The binder covers a largely hydrophobic surface on the phosphohistidine phosphatase SixA from Chromatiales. This surface runs from the target's C-terminal helix across a strand to neighbouring loops, with charged residues scattered around it. The binder is an 83-residue minibinder that meets it with two helices.

Target sequence: MDLLIIRHAAAENREEFARLGRPDSERPLTRRGIDRMQMAARGLTTMALPIERLVSSPAVRAMQTAEIVAPALECREIESEGVFAPETPVNLAVEWLRKQPRVEGMAVVGHEPHIGQLAETLIAGRPGGNMPMKKGGMMLVRFDNAIGYGSGKLVWALPPAVLRALAD

Starting binder: SNKLEVPLYEIKGGKYGKPVGKLTIDTKDKTKKEILLEAIKKLEAYIEKESKNEKDKEKIKEITNTAISAMESVLEKIKKILR

Computed backbone of the complex, before any changes:
């Protein structure tokens, strides 16, 4: 099974958005973040990844990112799962993944530092210094067997600038 | 020349460490997309080779960061060649 791990695209400034009195979970992508992510999604189509499920953190910026990449992944539905929210313990995301029916590929959209810690836990068995991803960046992790702690192998990790360059 | 060459470095604490290899791509008659896809494939092979039987999380993180840095370097060198 392949797991595509996506960091949400560039969002509005946290401090400026906080002045509106709205929860941080409602903080949306910037226009530039949307435009750049649309370009990265076009680049992603060239990789022809066999993704069957697209799952996102419930935060608006993550759901918007999922909406942008969904056509490139040929996913008609976006599932929302709180285990990928930025303040959730990483082990809950691992346990959720372990319980899922096996598919060829799944994509998840989340936040740093959570997704970097998740990737490290899946590949190396426990969280540590994390493997930081840029906004709009992606990692592909492969599981020859059941998903679990240390059972994943890194296939590739791509910064968003490389994904955008593939769109040309 | 019709070659794109990218040195691979260990990445420790966000800084370049010792050289650990070199990525070489023939650029003759290739588009930017073709060169990037070839680089991705070669770095997949690098990751697979270096992480085989590896469970040390600091080493896996170093391999990952080397590959990411190398992809960024490929992109920067392509900008100089394919104006």
């Amino acid at each position: 099974m392949d797991l595509l791990i996506i960091r949400h695209a560039a969002a509005e400034n946290r401090e400026e958005f906080a002045r509106l009195g709205r929860p941080d979970s409602e903080r949306p992508l910037t226009r530039r973040g949307i435009d750049r992510m649309q370009m990265a999604a076009r680049g992603l189509t060239t990789m022809a990844l066999p993704i069957e499920r697209l799952v996102s953190s419930p935060a608006v910026r993550a759901m918007q990112t999922a909406e942008i990449v969904a056509p490139a992944l040929e996913c008609r539905e976006i599932e929302s799962e709180g285990v990928f929210a930025p303040e959730t313990p990483v082990n809950l995301a691992v346990e959720w993944l372990r319980k899922q029916p096996r598919v060829e590929g799944m994509a998840v959209v989340g936040h740093e530092p959570h997704i970097g810690q998740l990737a490290e836990t899946l590949i190396a068995g426990r969280p540590g210094g994390n493997m930081p991803m840029k906004k709009g960046g992606m990692m592909l992790v492969r599981f020859d067997n059941a998903i679990g702690y240390g059972s994943g192998k890194l296939v590739w990790a791509l910064p968003p600038a490389v994904l955008r360059a593939l769109a040309d | 020349s019709n070659k794109l060459e990218v040195p691979l470095y260990e990445i420790k604490g966000g800084k370049y460490g010792k050289p650990v290899g070199k990525l070489t791509i023939d650029t003759k008659d290739k588009t930017k997309k073709e060169i990037l896809l070839e680089a991705i494939k070669k770095l997949e092979a690098y990751i697979e080779k270096e992480s085989k039987n590896e469970k040390d999380k600091e080493k896996i993180k170093e391999i990952t960061n080397t590959a990411i840095s190398a992809m960024e370097s490929v992109l920067e060198k392509i900008k100089k060649i394919l104006r």

The structures and binding effects described here may be plausible, but all are computed rather than measured. Each round mutates the running best, initially the starting binder, and is compared with it. Mutations are always in the binder; the target residues discussed are T46, M47 and those numbered above 100.

## Round 1: Positions 47, 57, 75

With I47R+K57F+L75M, the modelled interaction gets weaker. On binder helix 1, R47 adds hydrogen bonds to the target backbone at L154 and V155. On helix 2, F57 packs against E120, A124 and M131, while M75 keeps leucine's partners. Lost packing elsewhere, including binder M71 against target V162, may outweigh these gains. The starting design stays.

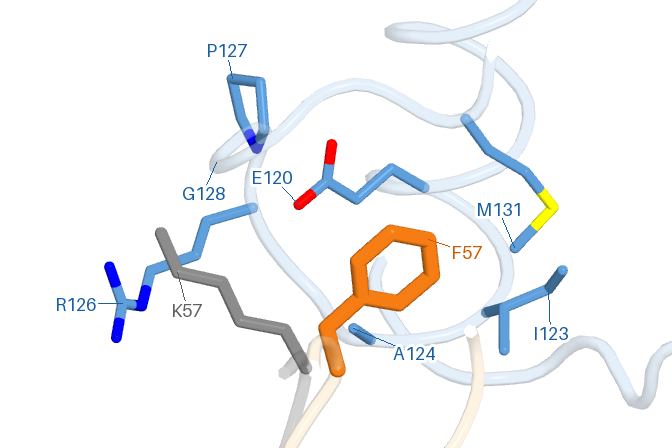
K57F near target E120, A124 and M131, with the old side chain gray, the new one orange and target residues blue. Only one of the repeated predictions is pictured each time, with dashes for its possible hydrogen bonds; the text goes by what most predictions agree on, which may be fewer bonds.

## Round 2: Positions 37, 72, 75

L37F+E72K+L75N is predicted to diminish binding sharply. No reliable pose emerges, so only the old contacts offer clues. Binder E72 forms a salt bridge with target K134, which lysine would likely repel, and polar asparagine seems ill suited to L75's hydrophobic site on A161 and V162.

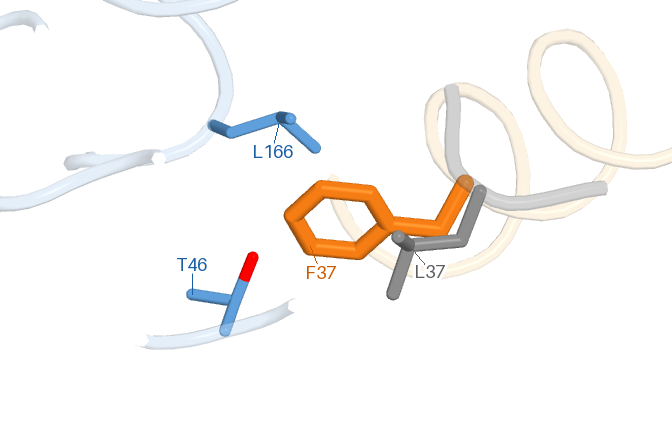
L37F, overlaid on the earlier pose, beside target T46 and L166.

## Round 3: Positions 33, 40, 72

The modelled interaction gets much weaker with K33H+I40L+E72R. H33 trades packing on target L166 for a backbone hydrogen bond, and L40 exchanges M47 for W156. R72 puts positive charge beside K134, plausibly turning attraction into repulsion.

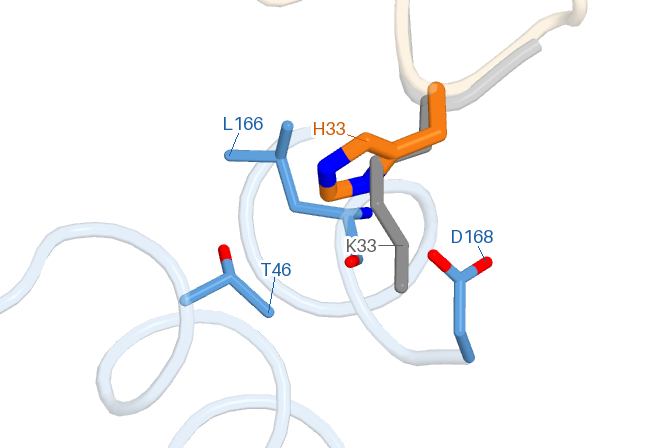
K33H with target T46, L166 and D168.

## Round 4: Positions 36, 44, 72

L36F+E44A+E72V brings a large predicted loss of binding. The pose is too uncertain to read. Phenylalanine might crowd L36's site on target A165 and L166, alanine offers less surface to V155 and W156, and valine cannot form the K134 salt bridge.

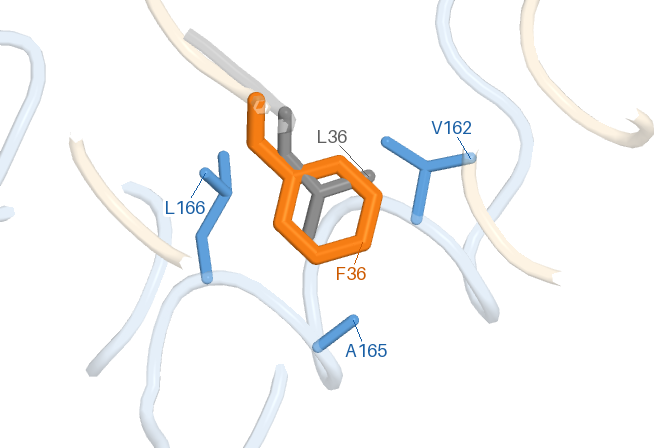
L36F near target V162, A165 and L166.

## Round 5: Positions 32, 55, 64

K32I+K55R+T64A leaves the modelled interaction essentially unchanged. I32 loses the salt bridge to target D168, R55 in the binder's loop loses the hydrogen bond to G150, and A64 only grazes L154. Either these contacts matter little or new packing elsewhere compensates. The starting design remains the running best.

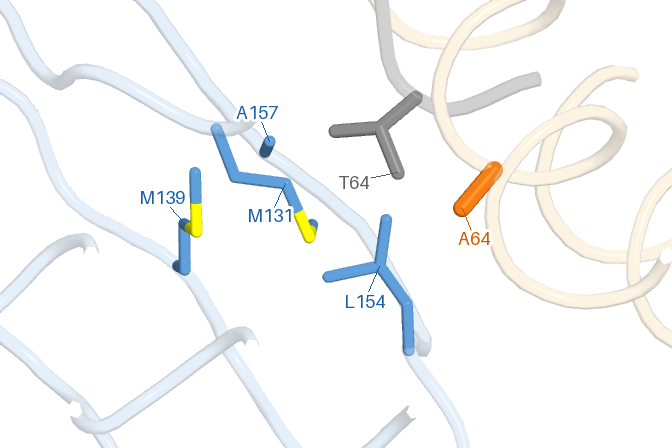
T64A beside target M131, M139 and L154.

## Round 6: Positions 33, 68, 72

For K33R+I68T+E72P, predicted binding falls steeply. The pose shifts, and R33 gains a salt bridge to target D168. However, the smaller T68 loses P159, and P72 makes no lasting contact. Proline, lacking a backbone amide hydrogen, may also disturb helix 2.

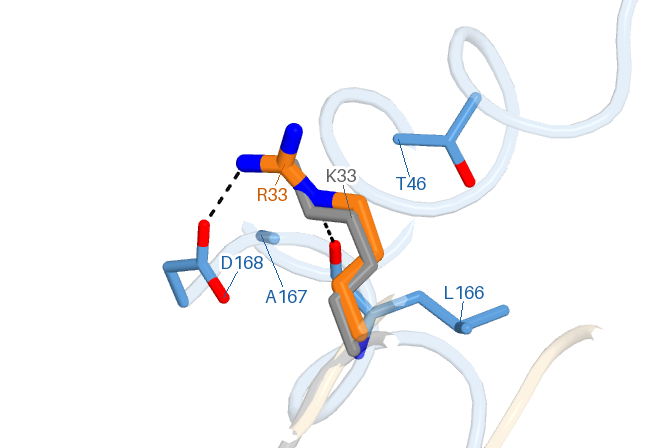
K33R with target T46, L166 and D168.

## Round 7: Positions 33, 57, 60

K33F+K57R+I60V makes the modelled interaction far weaker. Without a dependable pose, the cause is unclear. An aromatic ring may fit poorly where K33's flexible chain lies on target T46 and L166, or valine may underfill I60's site against I123 and A124.

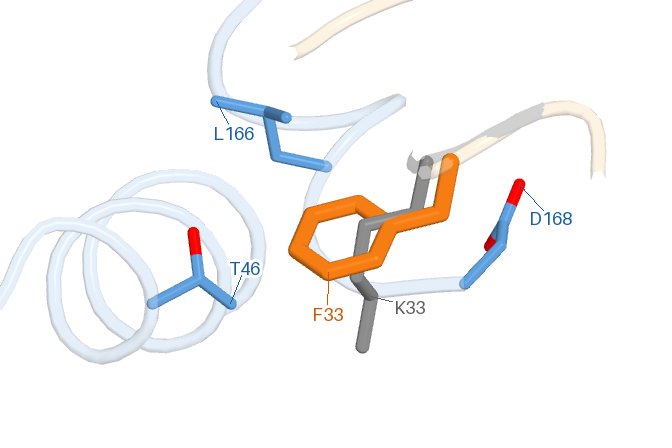
K33F, overlaid on the earlier pose, near target T46, L166 and D168.

## Round 8: Positions 57, 61, 68

K57P+K61A+I68F is predicted to boost binding. Where K57 only brushes the target, P57 packs on E120, A124, R126 and P127; proline is usually well tolerated near a helix's start. Small A61 sits against G129, and F68's broad ring adds L158 to the existing A157 and P159 contacts. Binder K55 also gains a hydrogen bond to the I123 backbone. Closer fit along helix 2 probably explains the gain, though no mutation can be credited alone. This becomes the running best.

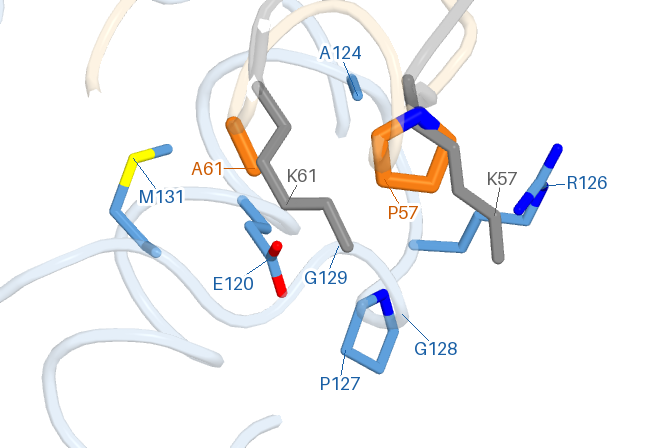
K57P+K61A beside target E120, A124, R126, P127 and G129.

## Round 9: Positions 44, 46, 65

With E44Q+Y46W+N65M, the modelled interaction gets stronger. Q44 still packs on target V155 and W156, M65 still packs on P132, and binder W46, like the tyrosine, makes no persistent contact. These contacts do not explain the gain. Removing charge at 44 and polarity at 65 may suit their nonpolar partners, and binder F68 and M71 now reach M133 and L158, respectively. All three mutations carry forward.

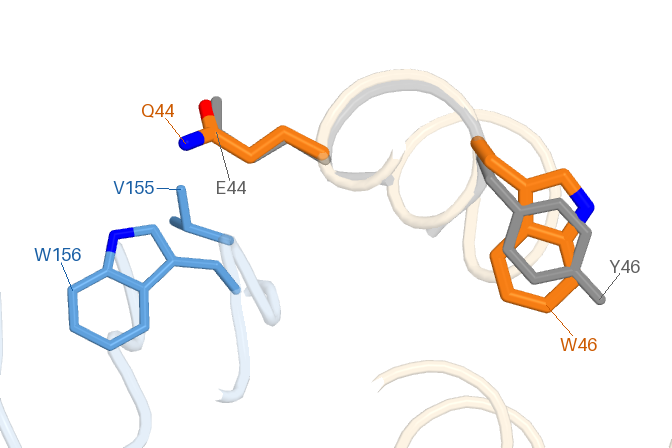
E44Q+Y46W shown with target V155 and W156.

## Round 10: Positions 47, 60, 75

I47V+I60M+L75V greatly diminishes predicted binding. V47 and M60 retain target L154 and I123, respectively, but V75 keeps only V162, losing A161 and A165. Shorter side chains may leave gaps, and valine is a poorer helix former than leucine. The round 9 design stays.

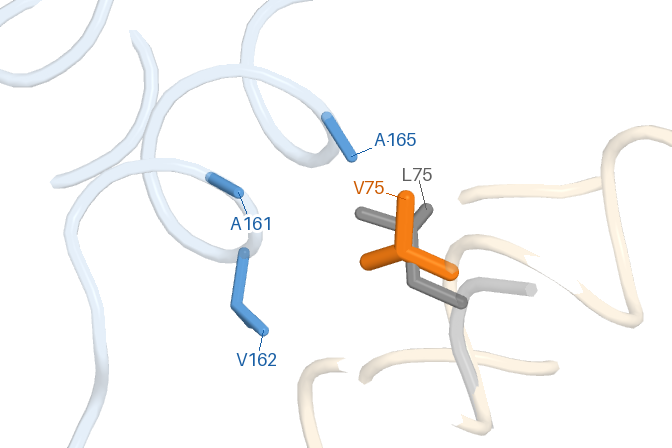
L75V beside target A161, V162 and A165.

## Round 11: Positions 37, 58, 72

The modelled interaction weakens greatly with L37Q+E58R+E72R. R58 gains a salt bridge to target E120 but sits near positively charged R126, while R72 again faces K134. Q37 scarcely reaches L166, and helix 1 loses other packing as the pose shifts. The new charge pair seems too little compensation.

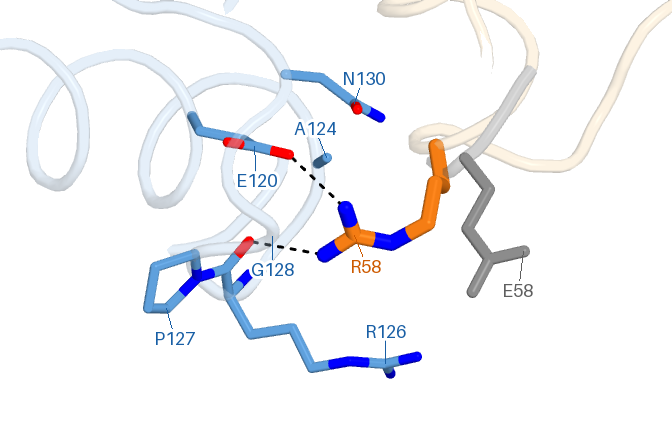
E58R near target E120, A124 and R126, with the old binder overlaid on the new pose.

## Round 12: Positions 54, 64, 75

E54G+T64F+L75W has no clear effect on predicted binding. G54 gives up a marginal contact with target I123. F64 gains P132, M133 and A157 but leaves L154, and W75 loses V162. These sites appear to accommodate large rings, though gains and losses may cancel. The running best is unchanged.

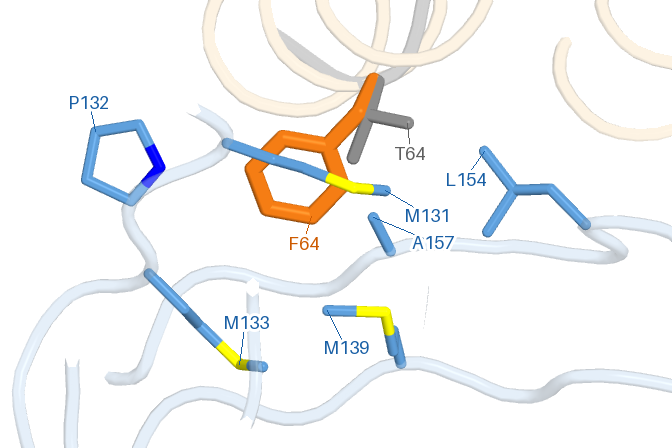
T64F among target M131, P132, M133, M139, L154 and A157.

## Round 13: Positions 47, 61, 72

I47M+A61L+E72L is predicted to diminish binding. M47 in the binder keeps target L154. L72 retains P159 but loses the K134 salt bridge. L61 reaches E120 and A124 while binder P57 loses R126 and P127, suggesting that extra bulk displaces this end of helix 2.

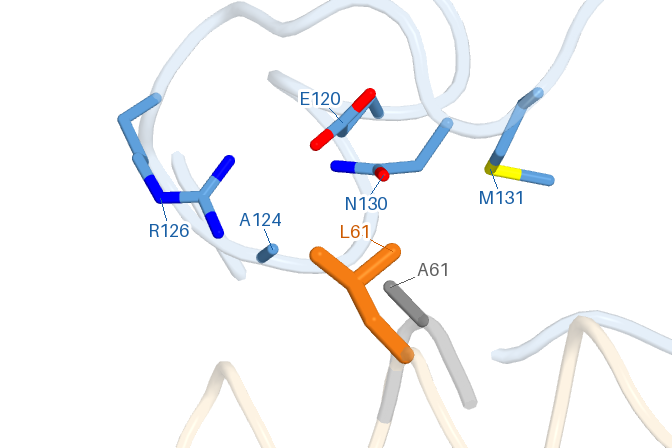
A61L near target E120, A124 and M131, with the old binder overlaid on the new pose.

## Round 14: Positions 32, 44, 72

Under K32R+Q44L+E72Y, the modelled interaction gets much weaker. L44 keeps glutamine's partners, but R32 loses the salt bridge to target D168, and Y72 merely packs against K134 and P159. The pose shifts, separating binder I40 and I47 from target M47 and L154. Packing on K134 seems a poor substitute for pairing with its charge.

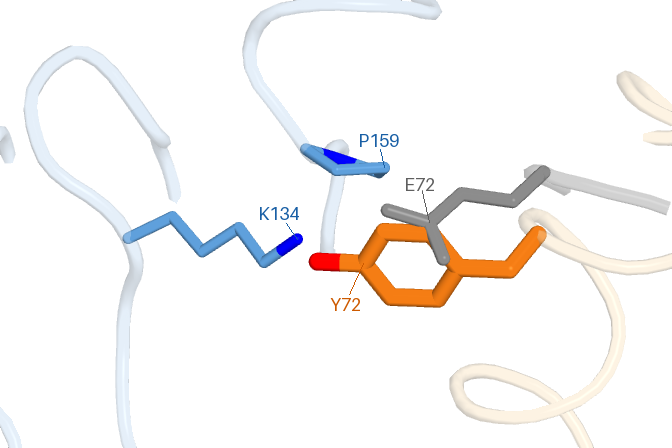
E72Y with target K134 and P159.

## Round 15: Positions 61, 72, 75

A61E+E72R+L75P lowers predicted binding. E61 hydrogen-bonds to the target backbone at G129 and N130, but lies near negatively charged E120, just as R72 lies near positively charged K134. P75 loses A161 and may distort the helix. These costs probably outweigh the added hydrogen bonds.

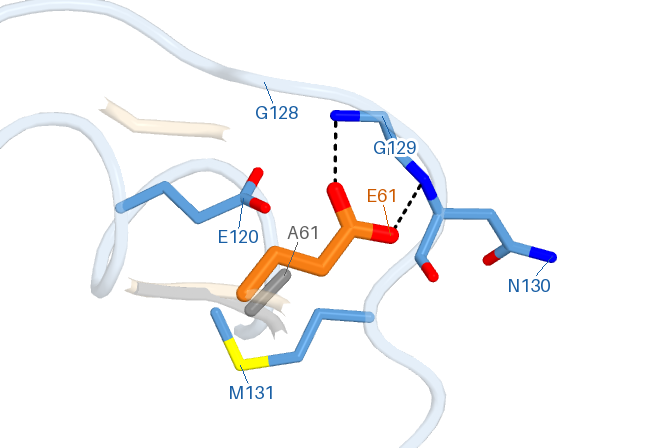
A61E beside target E120, G129, N130 and M131.

## Round 16: Positions 36, 54, 72

L36M+E54F+E72V leaves the modelled interaction far weaker. M36 exchanges target A165 and L166 for V162, F54 finds no stable partner, and V72 loses the salt bridge while only skimming P159 and V162. Both helices appear to lose useful contacts.

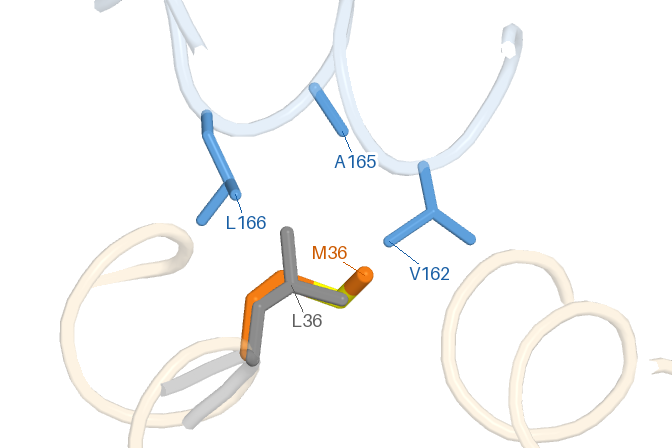
L36M near target V162, A165 and L166.

## What the predictions favor

The best design overall is that of round 9, carrying K57P+K61A+I68F and E44Q+Y46W+N65M. It has a confidently modelled interface and is predicted to bind much more strongly than the start.

Final binder: SNKLEVPLYEIKGGKYGKPVGKLTIDTKDKTKKEILLEAIKKLQAWIEKESKNEKDPEKIAEITMTAFSAMESVLEKIKKILR

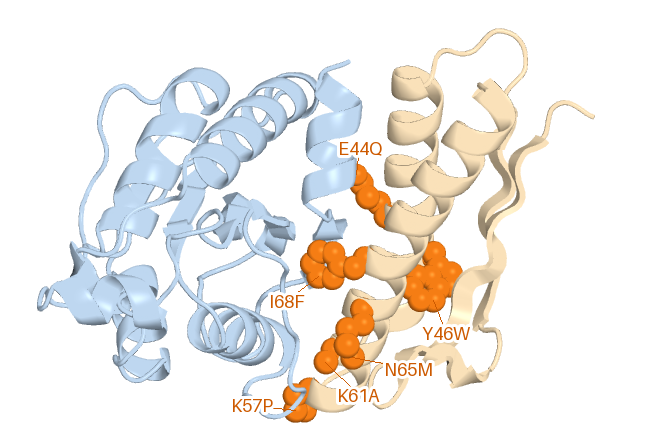
The final complex, with the target pale blue, the binder pale orange and side chains that differ from the start as orange spheres.

Because mutations always come in groups, preferences at single positions are inferences. On binder helix 1, the predictions favor aliphatic side chains: L36 and L37 against target L166, I40 against M47 and L158, and I47 against L154. They also favor keeping K33 along T46 and L166, with neutral Q44 over V155 and W156.

On helix 2, they favor compact P57 and A61 beside the target's R126 to M131 loop, I60 against I123, and M65 against P132. An aromatic F68 spans M133, M139 and A157 to P159, while M71 and L75 continue the hydrophobic contact onto V162. Position 64 appears tolerant of size. Binder E72 is the charge most worth keeping: every variant that replaces it, and so gives up its salt bridge with target K134, is predicted to bind more weakly.

The predictions argue against positive charge at 72, bulk or negative charge at 61, proline late in helix 2, and shorter or polar replacements for the interface leucines and isoleucines.